Scientist: The target is a bacterial tetratricopeptide repeat protein: MTAMIQSFDWEGTLEVCNEMLRDDPDHLGALEMLAKAQWLGGHYKEVIHTTNHLLRLNPHEPGYRYTRGMAYLSMGQLRRSADDLRMAFAQSKNSAFRAQVSCALDAVELWLAEEPASVARYGELAGLGQNSGSMTSLRVH

The starting minibinder is: MTEEELEEKLIEMLEKGESVESIIKVLDDFEEENGNVKDVYKVLIRIAKKGPPKEKFMKVFIEYIIRF

Modelled complex:
Amino acid sequence: MTAMIQSFDWEGTLEVCNEMLRDDPDHLGALEMLAKAQWLGGHYKEVIHTTNHLLRLNPHEPGYRYTRGMAYLSMGQLRRSADDLRMAFAQSKNSAFRAQVSCALDAVELWLAEEPASVARYGELAGLGQNSGSMTSLRVH
Amino acid sequence: MTEEELEEKLIEMLEKGESVESIIKVLDDFEEENGNVKDVYKVLIRIAKKGPPKEKFMKVFIEYIIRF
């Protein structure tokens, strides 16, 4: 698990996904893998665009809302993050997912109540490029 | 280890400037020993409530929470 994260080739993954999407622009698996690769590369703005596409295809999938919410959080856009996290919580019945989302949402709401300097500091952390690779699916059951 | 002991240890590790990786391992070990990730979430939120978060805590929080 941790070793998988360290060896993930997100740049090569981006290339493959883009090739698949040229053939089928709405290929769900390719879009999901693209978002994962973009996340691992620290390209959070691109994660947002890819999850926007995913949400057009499946508007009620709470996993896509969660992913976009976390991308907004990583960019320091706390209000947009909270909106997505609230929706992800509301759209899911999976107790483990709801606990995860609730934890993120609680923190985001606390930080929204803090000074603007704290918000800017969160945005600076967004560029760290986390090696949390081998996620099998963005969708929540 | 108890949730209170975990919280104190995490705060100490953060103050000492220990690596994100070492802090994540402590969280992983606690989760494994207690079998309940929600207890880790409770501790993380309690730390977040203690005022403006430090940069390293934010890194730990985001890295731990986003793991699927």

Where do they meet?

Colleague: The binder's third and fourth helices lie against a helical, largely nonpolar target surface that includes Trp39, Met70, Cys103, Ala107 and Trp111. Every structure and binding outcome here is computed, and none is measured. Substitutions are always in the binder, and the residues they touch belong to the target.

Scientist: The first trial is M58R. In helix four, Met58 packs against Trp111, Tyr122 and Leu125. What happens?

Colleague: Computed binding goes up sharply, making this the baseline. Arg58 keeps only Trp111, while binder Ile66 gains target Tyr66. Arginine's flat, charged tip may suit the aromatic ring, though the contacts alone don't explain the gain.

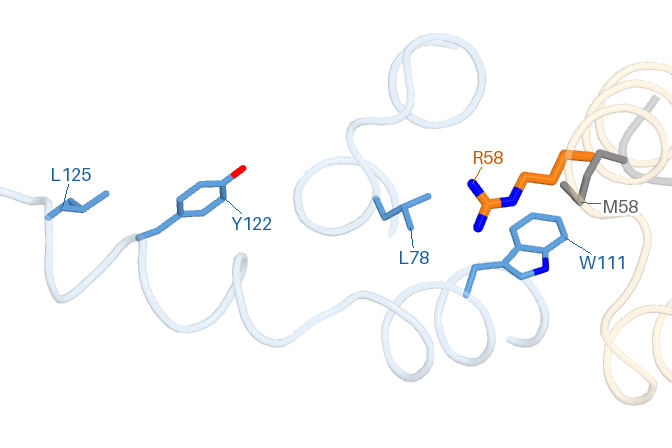
M58R near Trp111, Tyr122 and Leu125, with the old side chain gray, the new one orange and target residues blue. Each close-up shows one of several predicted models, with close polar atoms joined by dashes; only those that persist from model to model count as bonds in the text.

Scientist: And F68Q? Phe68, in the terminal loop, rests on Lys36 and Trp39.

Colleague: It is a better predicted binder and becomes the baseline. The pose shifts: Gln68 meets Gln100, and binder Ile66 and Arg67 reach Gly133. A polar end may let the helix settle more favorably.

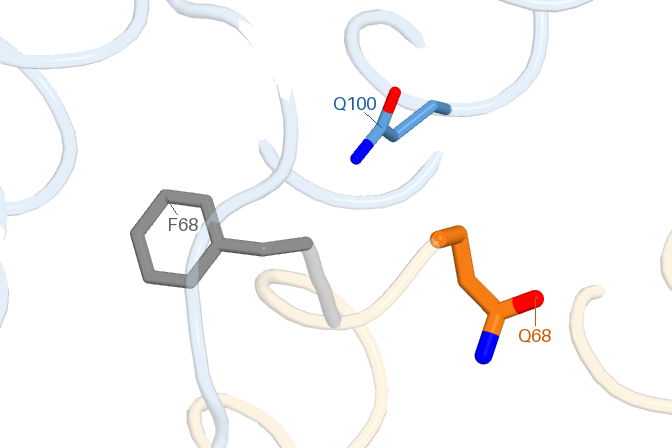
F68Q beside Gln100, with the old binder laid onto the new pose.

Scientist: What about F57I, I62K and R67K together? Phe57 touches Trp111, Ile62 sits on Trp39, Met70 and Leu73, and Arg67 meets Gly133.

Colleague: Computed binding goes down steeply, with no reliable placement on the target. Lysine's charge in a nonpolar patch is a plausible cause, but the substitutions aren't separated.

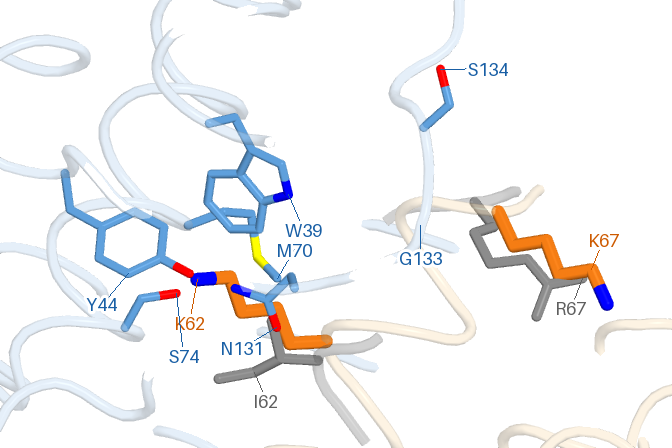
I62K and R67K overlaid on the baseline pose near Trp39, Met70 and Gly133.

Scientist: Next come Y41V, I45M and I65S. In helix three, Tyr41 covers Ala99, Gln100 and Cys103, and Ile45 covers Cys103, Asp106 and Ala107. Ile65 touches Cys103 and makes a backbone hydrogen bond to Gln100.

Colleague: That is a far poorer predicted binder, and its position is uncertain. Valine and serine are smaller, so the combination may strip packing from around Cys103.

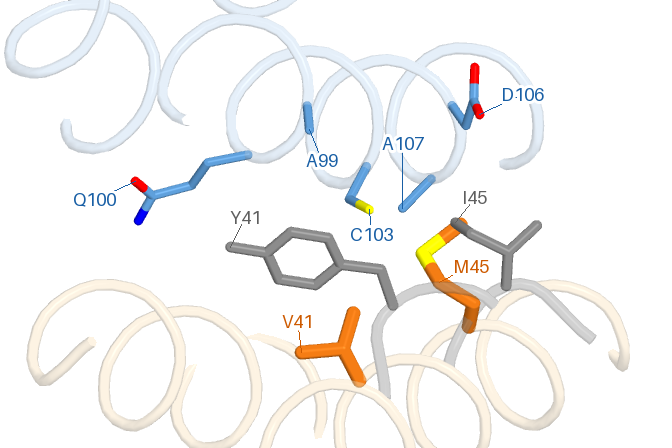
I45M and Y41V near Ala99, Cys103 and Ala107.

Scientist: How does E63H fare? Glu63 packs against Ser132 and hydrogen-bonds to it.

Colleague: Computed binding goes down a long way. His63 holds no lasting contact, and binder Ile62 loses Met70. Glutamate's carboxylate probably supplies an anchor that histidine doesn't reproduce.

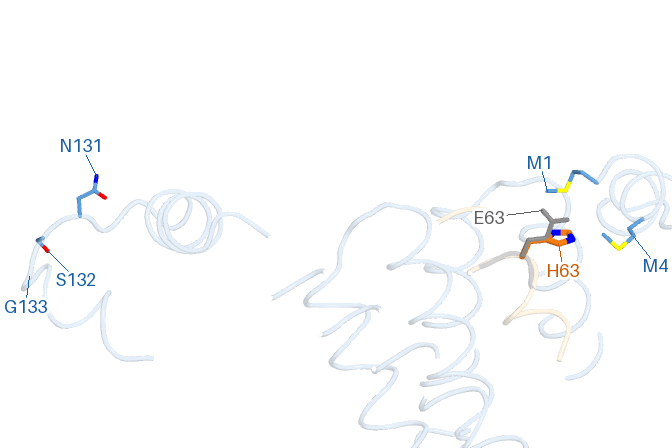
E63H near Asn131, Ser132 and Gly133.

Scientist: And I65L, at the residue touching Cys103 and bonded to Gln100?

Colleague: Computed binding is about unchanged, so isoleucine stays. Leu65 keeps both contacts and adds Ala104 and a backbone hydrogen bond to target Tyr66. The binder loses its Gly133 contacts, however, which may offset those gains.

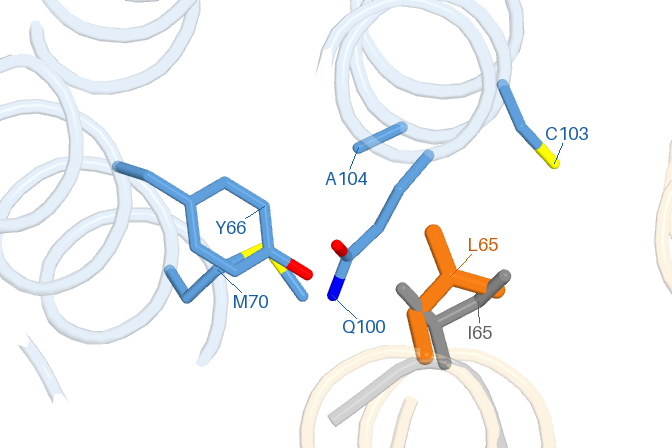
I65L among Tyr66, Gln100, Cys103 and Ala104.

Scientist: What does I62A do, where isoleucine meets Trp39, Met70 and Leu73?

Colleague: It gives a much poorer predicted binder. Ala62 loses Met70, the pose shifts, and binder Tyr41 leaves Ala99 and Gln100. A lone methyl group seems too small to fill this patch and hold the helices in place.

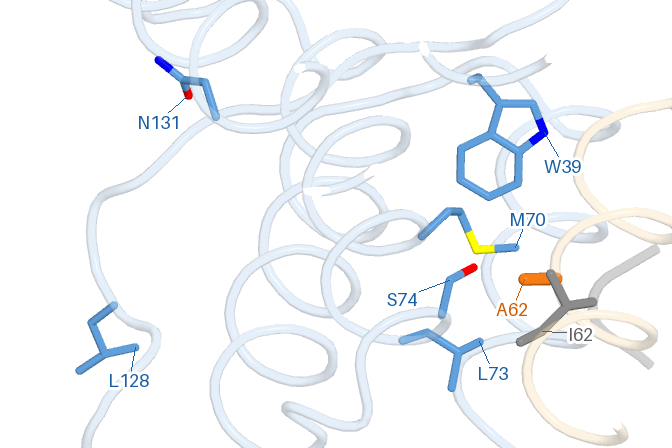
I62A near Trp39, Met70 and Leu73.

Scientist: Consider R58Y. In the baseline, Arg58 lies against Trp111 and Leu125.

Colleague: Computed binding goes down heavily, and no dependable pose emerges. The site may need arginine's charge or flexibility, both of which tyrosine lacks.

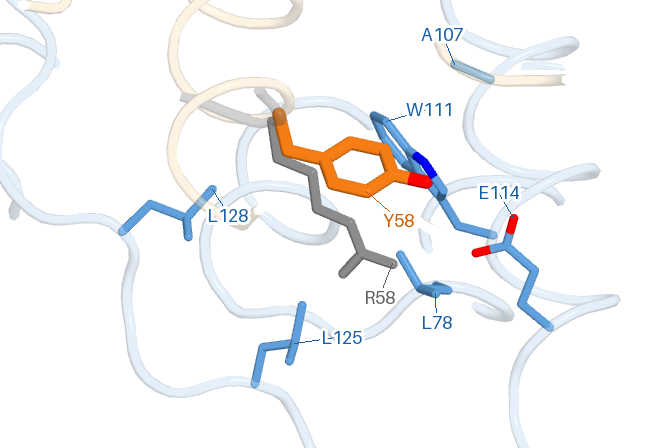
R58Y overlaid on the baseline pose near Trp111, Glu114 and Leu125.

Scientist: And Q68P, at the glutamine resting on Gln100?

Colleague: This one is a poorer predicted binder. Pro68 only grazes Gln100 and Thr136, probably because its short, rigid ring lacks glutamine's reach.

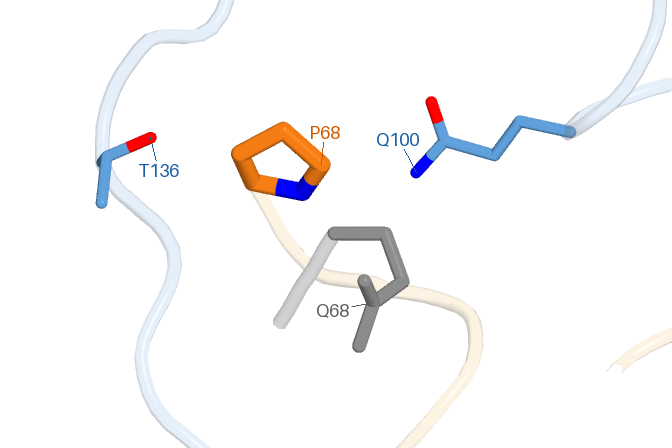
Q68P near Gln100 and Thr136.

Scientist: Take E55I, F61Q and R67E. Glu55 brushes Leu128, Phe61 packs against Cys103, Ala104, Ala107 and Trp111, and Arg67 touches Gly133.

Colleague: Computed binding goes down greatly, leaving the docking unresolved. Trading a central aromatic ring for a polar amide looks costly, though the other substitutions could contribute.

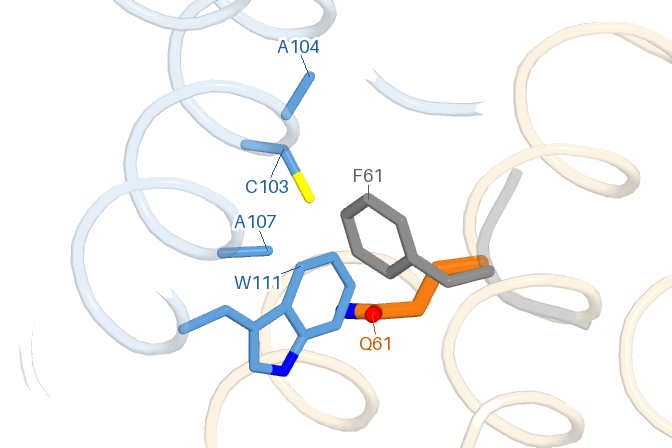
F61Q overlaid on the baseline pose near Cys103, Ala107 and Trp111.

Scientist: What about I45L, where isoleucine spans Cys103, Asp106 and Ala107?

Colleague: Computed binding holds roughly level, and the baseline stands. Leu45 touches the same residues, suggesting that either branched nonpolar shape fits.

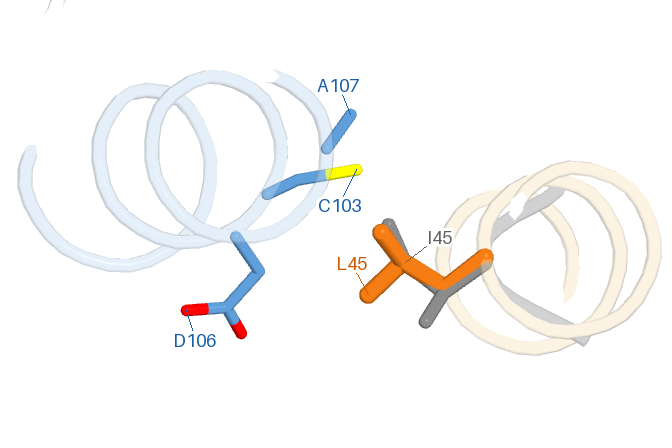
I45L beside Cys103, Asp106 and Ala107.

Scientist: Now Y41M, A48I and K59Y. Tyr41 covers Ala99, Gln100 and Cys103. Ala48 skims Leu110 and Glu114, and Lys59 skims Leu128, Gln130 and Asn131.

Colleague: The result is a far poorer predicted binder with no trustworthy pose. Losing tyrosine's broad face could matter, as could added bulk at the edges.

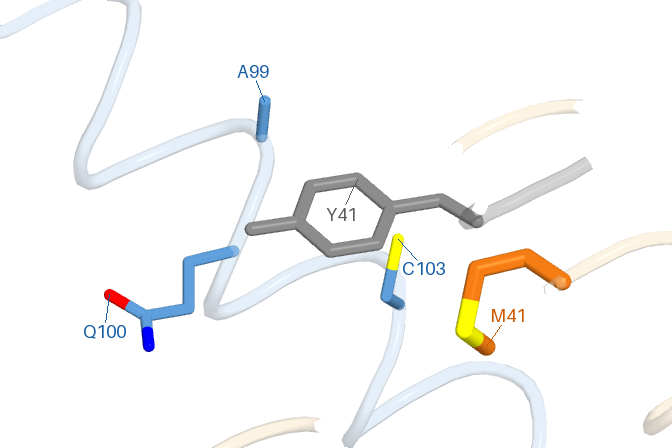
Y41M near Ala99, Gln100 and Cys103.

Scientist: How about E55Q, R58N and F61V? Glu55 is just touching Leu128, while Arg58 and Phe61 both lean on Trp111.

Colleague: Computed binding goes down sharply, and the complex is poorly defined. Shortening both side chains may leave Trp111 uncovered, but neither can be blamed alone.

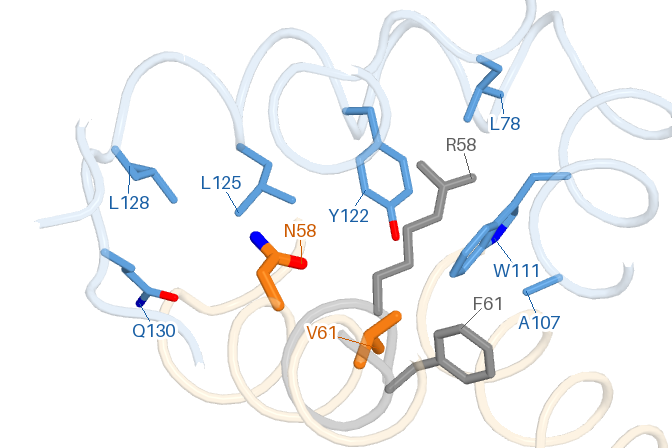
F61V and R58N near Ala107, Trp111 and Leu125.

Scientist: And I45L, F61V and E63I? Ile45 and Phe61 share Cys103 and Ala107, and Glu63 bonds to Ser132.

Colleague: It is a much poorer predicted binder, without a convincing placement. I45L is tolerated alone, which points toward the lost ring, the lost hydrogen bond, or both.

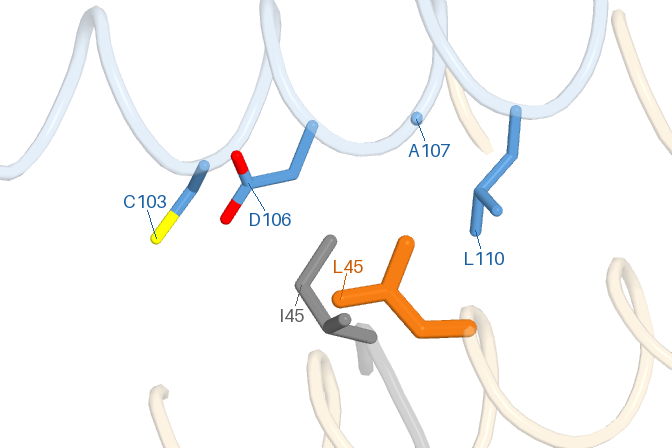
I45L near Cys103, Asp106, Ala107 and Leu110.

Scientist: What follows from A48K, E63D and I65V? Ala48 brushes Leu110 and Glu114, Glu63 holds Ser132, and Ile65 meets Gln100 and Cys103.

Colleague: Computed binding goes down steeply, and the pose is in doubt. Aspartate and valine keep the chemistry but may fall short of their partners. Lysine might also crowd the interface.

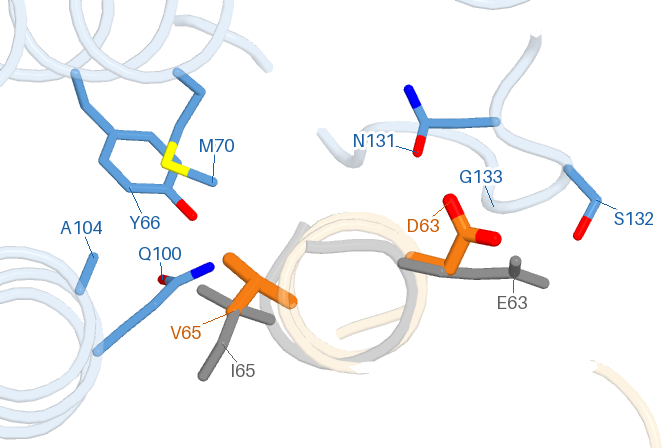
I65V and E63D overlaid on the baseline pose near Gln100 and Ser132.

Scientist: Then K59P, I65M and I66M? Lys59 grazes Leu128, Gln130 and Asn131, and Ile65 meets Gln100 and Cys103. Ile66 touches Trp39, Tyr66, Met70, Gly133 and Met135.

Colleague: Computed binding goes up, and all three enter the baseline. Pro59 makes no consistent contact. Met65 keeps its contacts, now also packs on Gln100, and adds a backbone hydrogen bond to target Tyr66. Met66 keeps just Trp39 and Met70, while binder Lys54 gains Trp111 and Ile62 gains Ser74. Flexible methionines may fit the surface more closely, but no single substitution can take the credit.

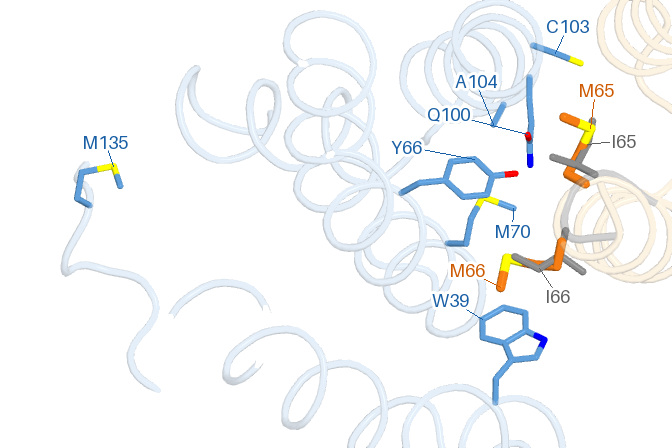
I66M and I65M near Trp39, Met70, Gln100 and Cys103.

Scientist: And R58F, F61E and I62W? Arg58 touches Trp111, Phe61 spans Cys103, Ala104, Ala107 and Trp111, and Ile62 meets Trp39, Met70, Leu73 and Ser74.

Colleague: That makes a far poorer predicted binder, with no credible docking. A charge against nonpolar residues, an oversized tryptophan and the loss of arginine could each contribute.

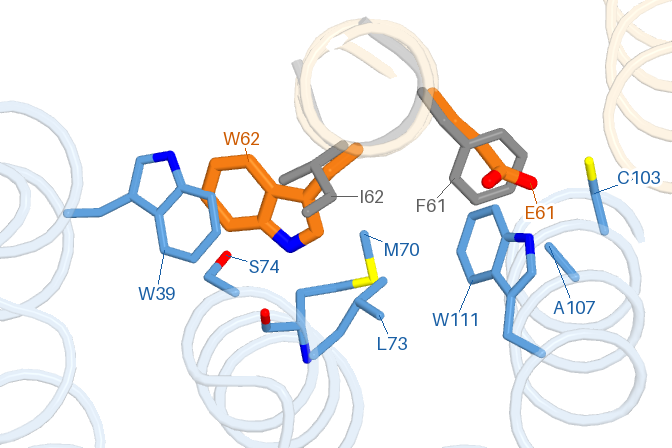
I62W and F61E overlaid on the baseline pose near Trp39, Met70 and Trp111.

Scientist: Which design comes out best overall?

Colleague: The one carrying M58R, K59P, I65M, I66M and F68Q: MTEEELEEKLIEMLEKGESVESIIKVLDDFEEENGNVKDVYKVLIRIAKKGPPKEKFRPVFIEYMMRQ

It is a far better predicted binder than the start, and its interface is modelled with confidence.

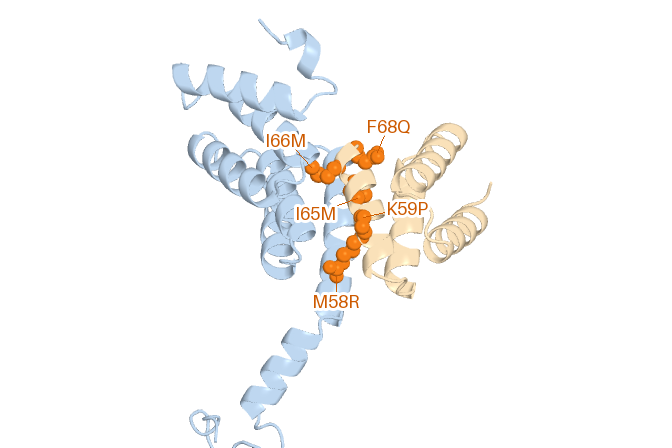
The final complex, with the target pale blue, the binder pale orange and side chains that differ from the start as orange spheres.

Scientist: So what does this target want from a binder?

Colleague: The predictions favor a nonpolar center, with binder Tyr41, Ile45 or Leu45, and Phe61 covering the target helix around Cys103. The rings at 41 and 61 look worth keeping, although they change only in combinations. Binder position 62 needs something like isoleucine against Trp39, Met70 and Leu73. Isoleucine, leucine and methionine all fit at 65, and the best design pairs Met65 with Met66.

Around that center, they favor binder Arg58 on Trp111, Glu63 within reach of Ser132, and Gln68 on Gln100. In the final model, binder Phe57 and Lys54 also rest on Trp111, with Lys54 forming a salt bridge to Glu114. The substitutions to avoid are tyrosine at 58, alanine at 62, histidine at 63 and proline at 68. Combinations that shrink the central side chains or put charge among them are also disfavored.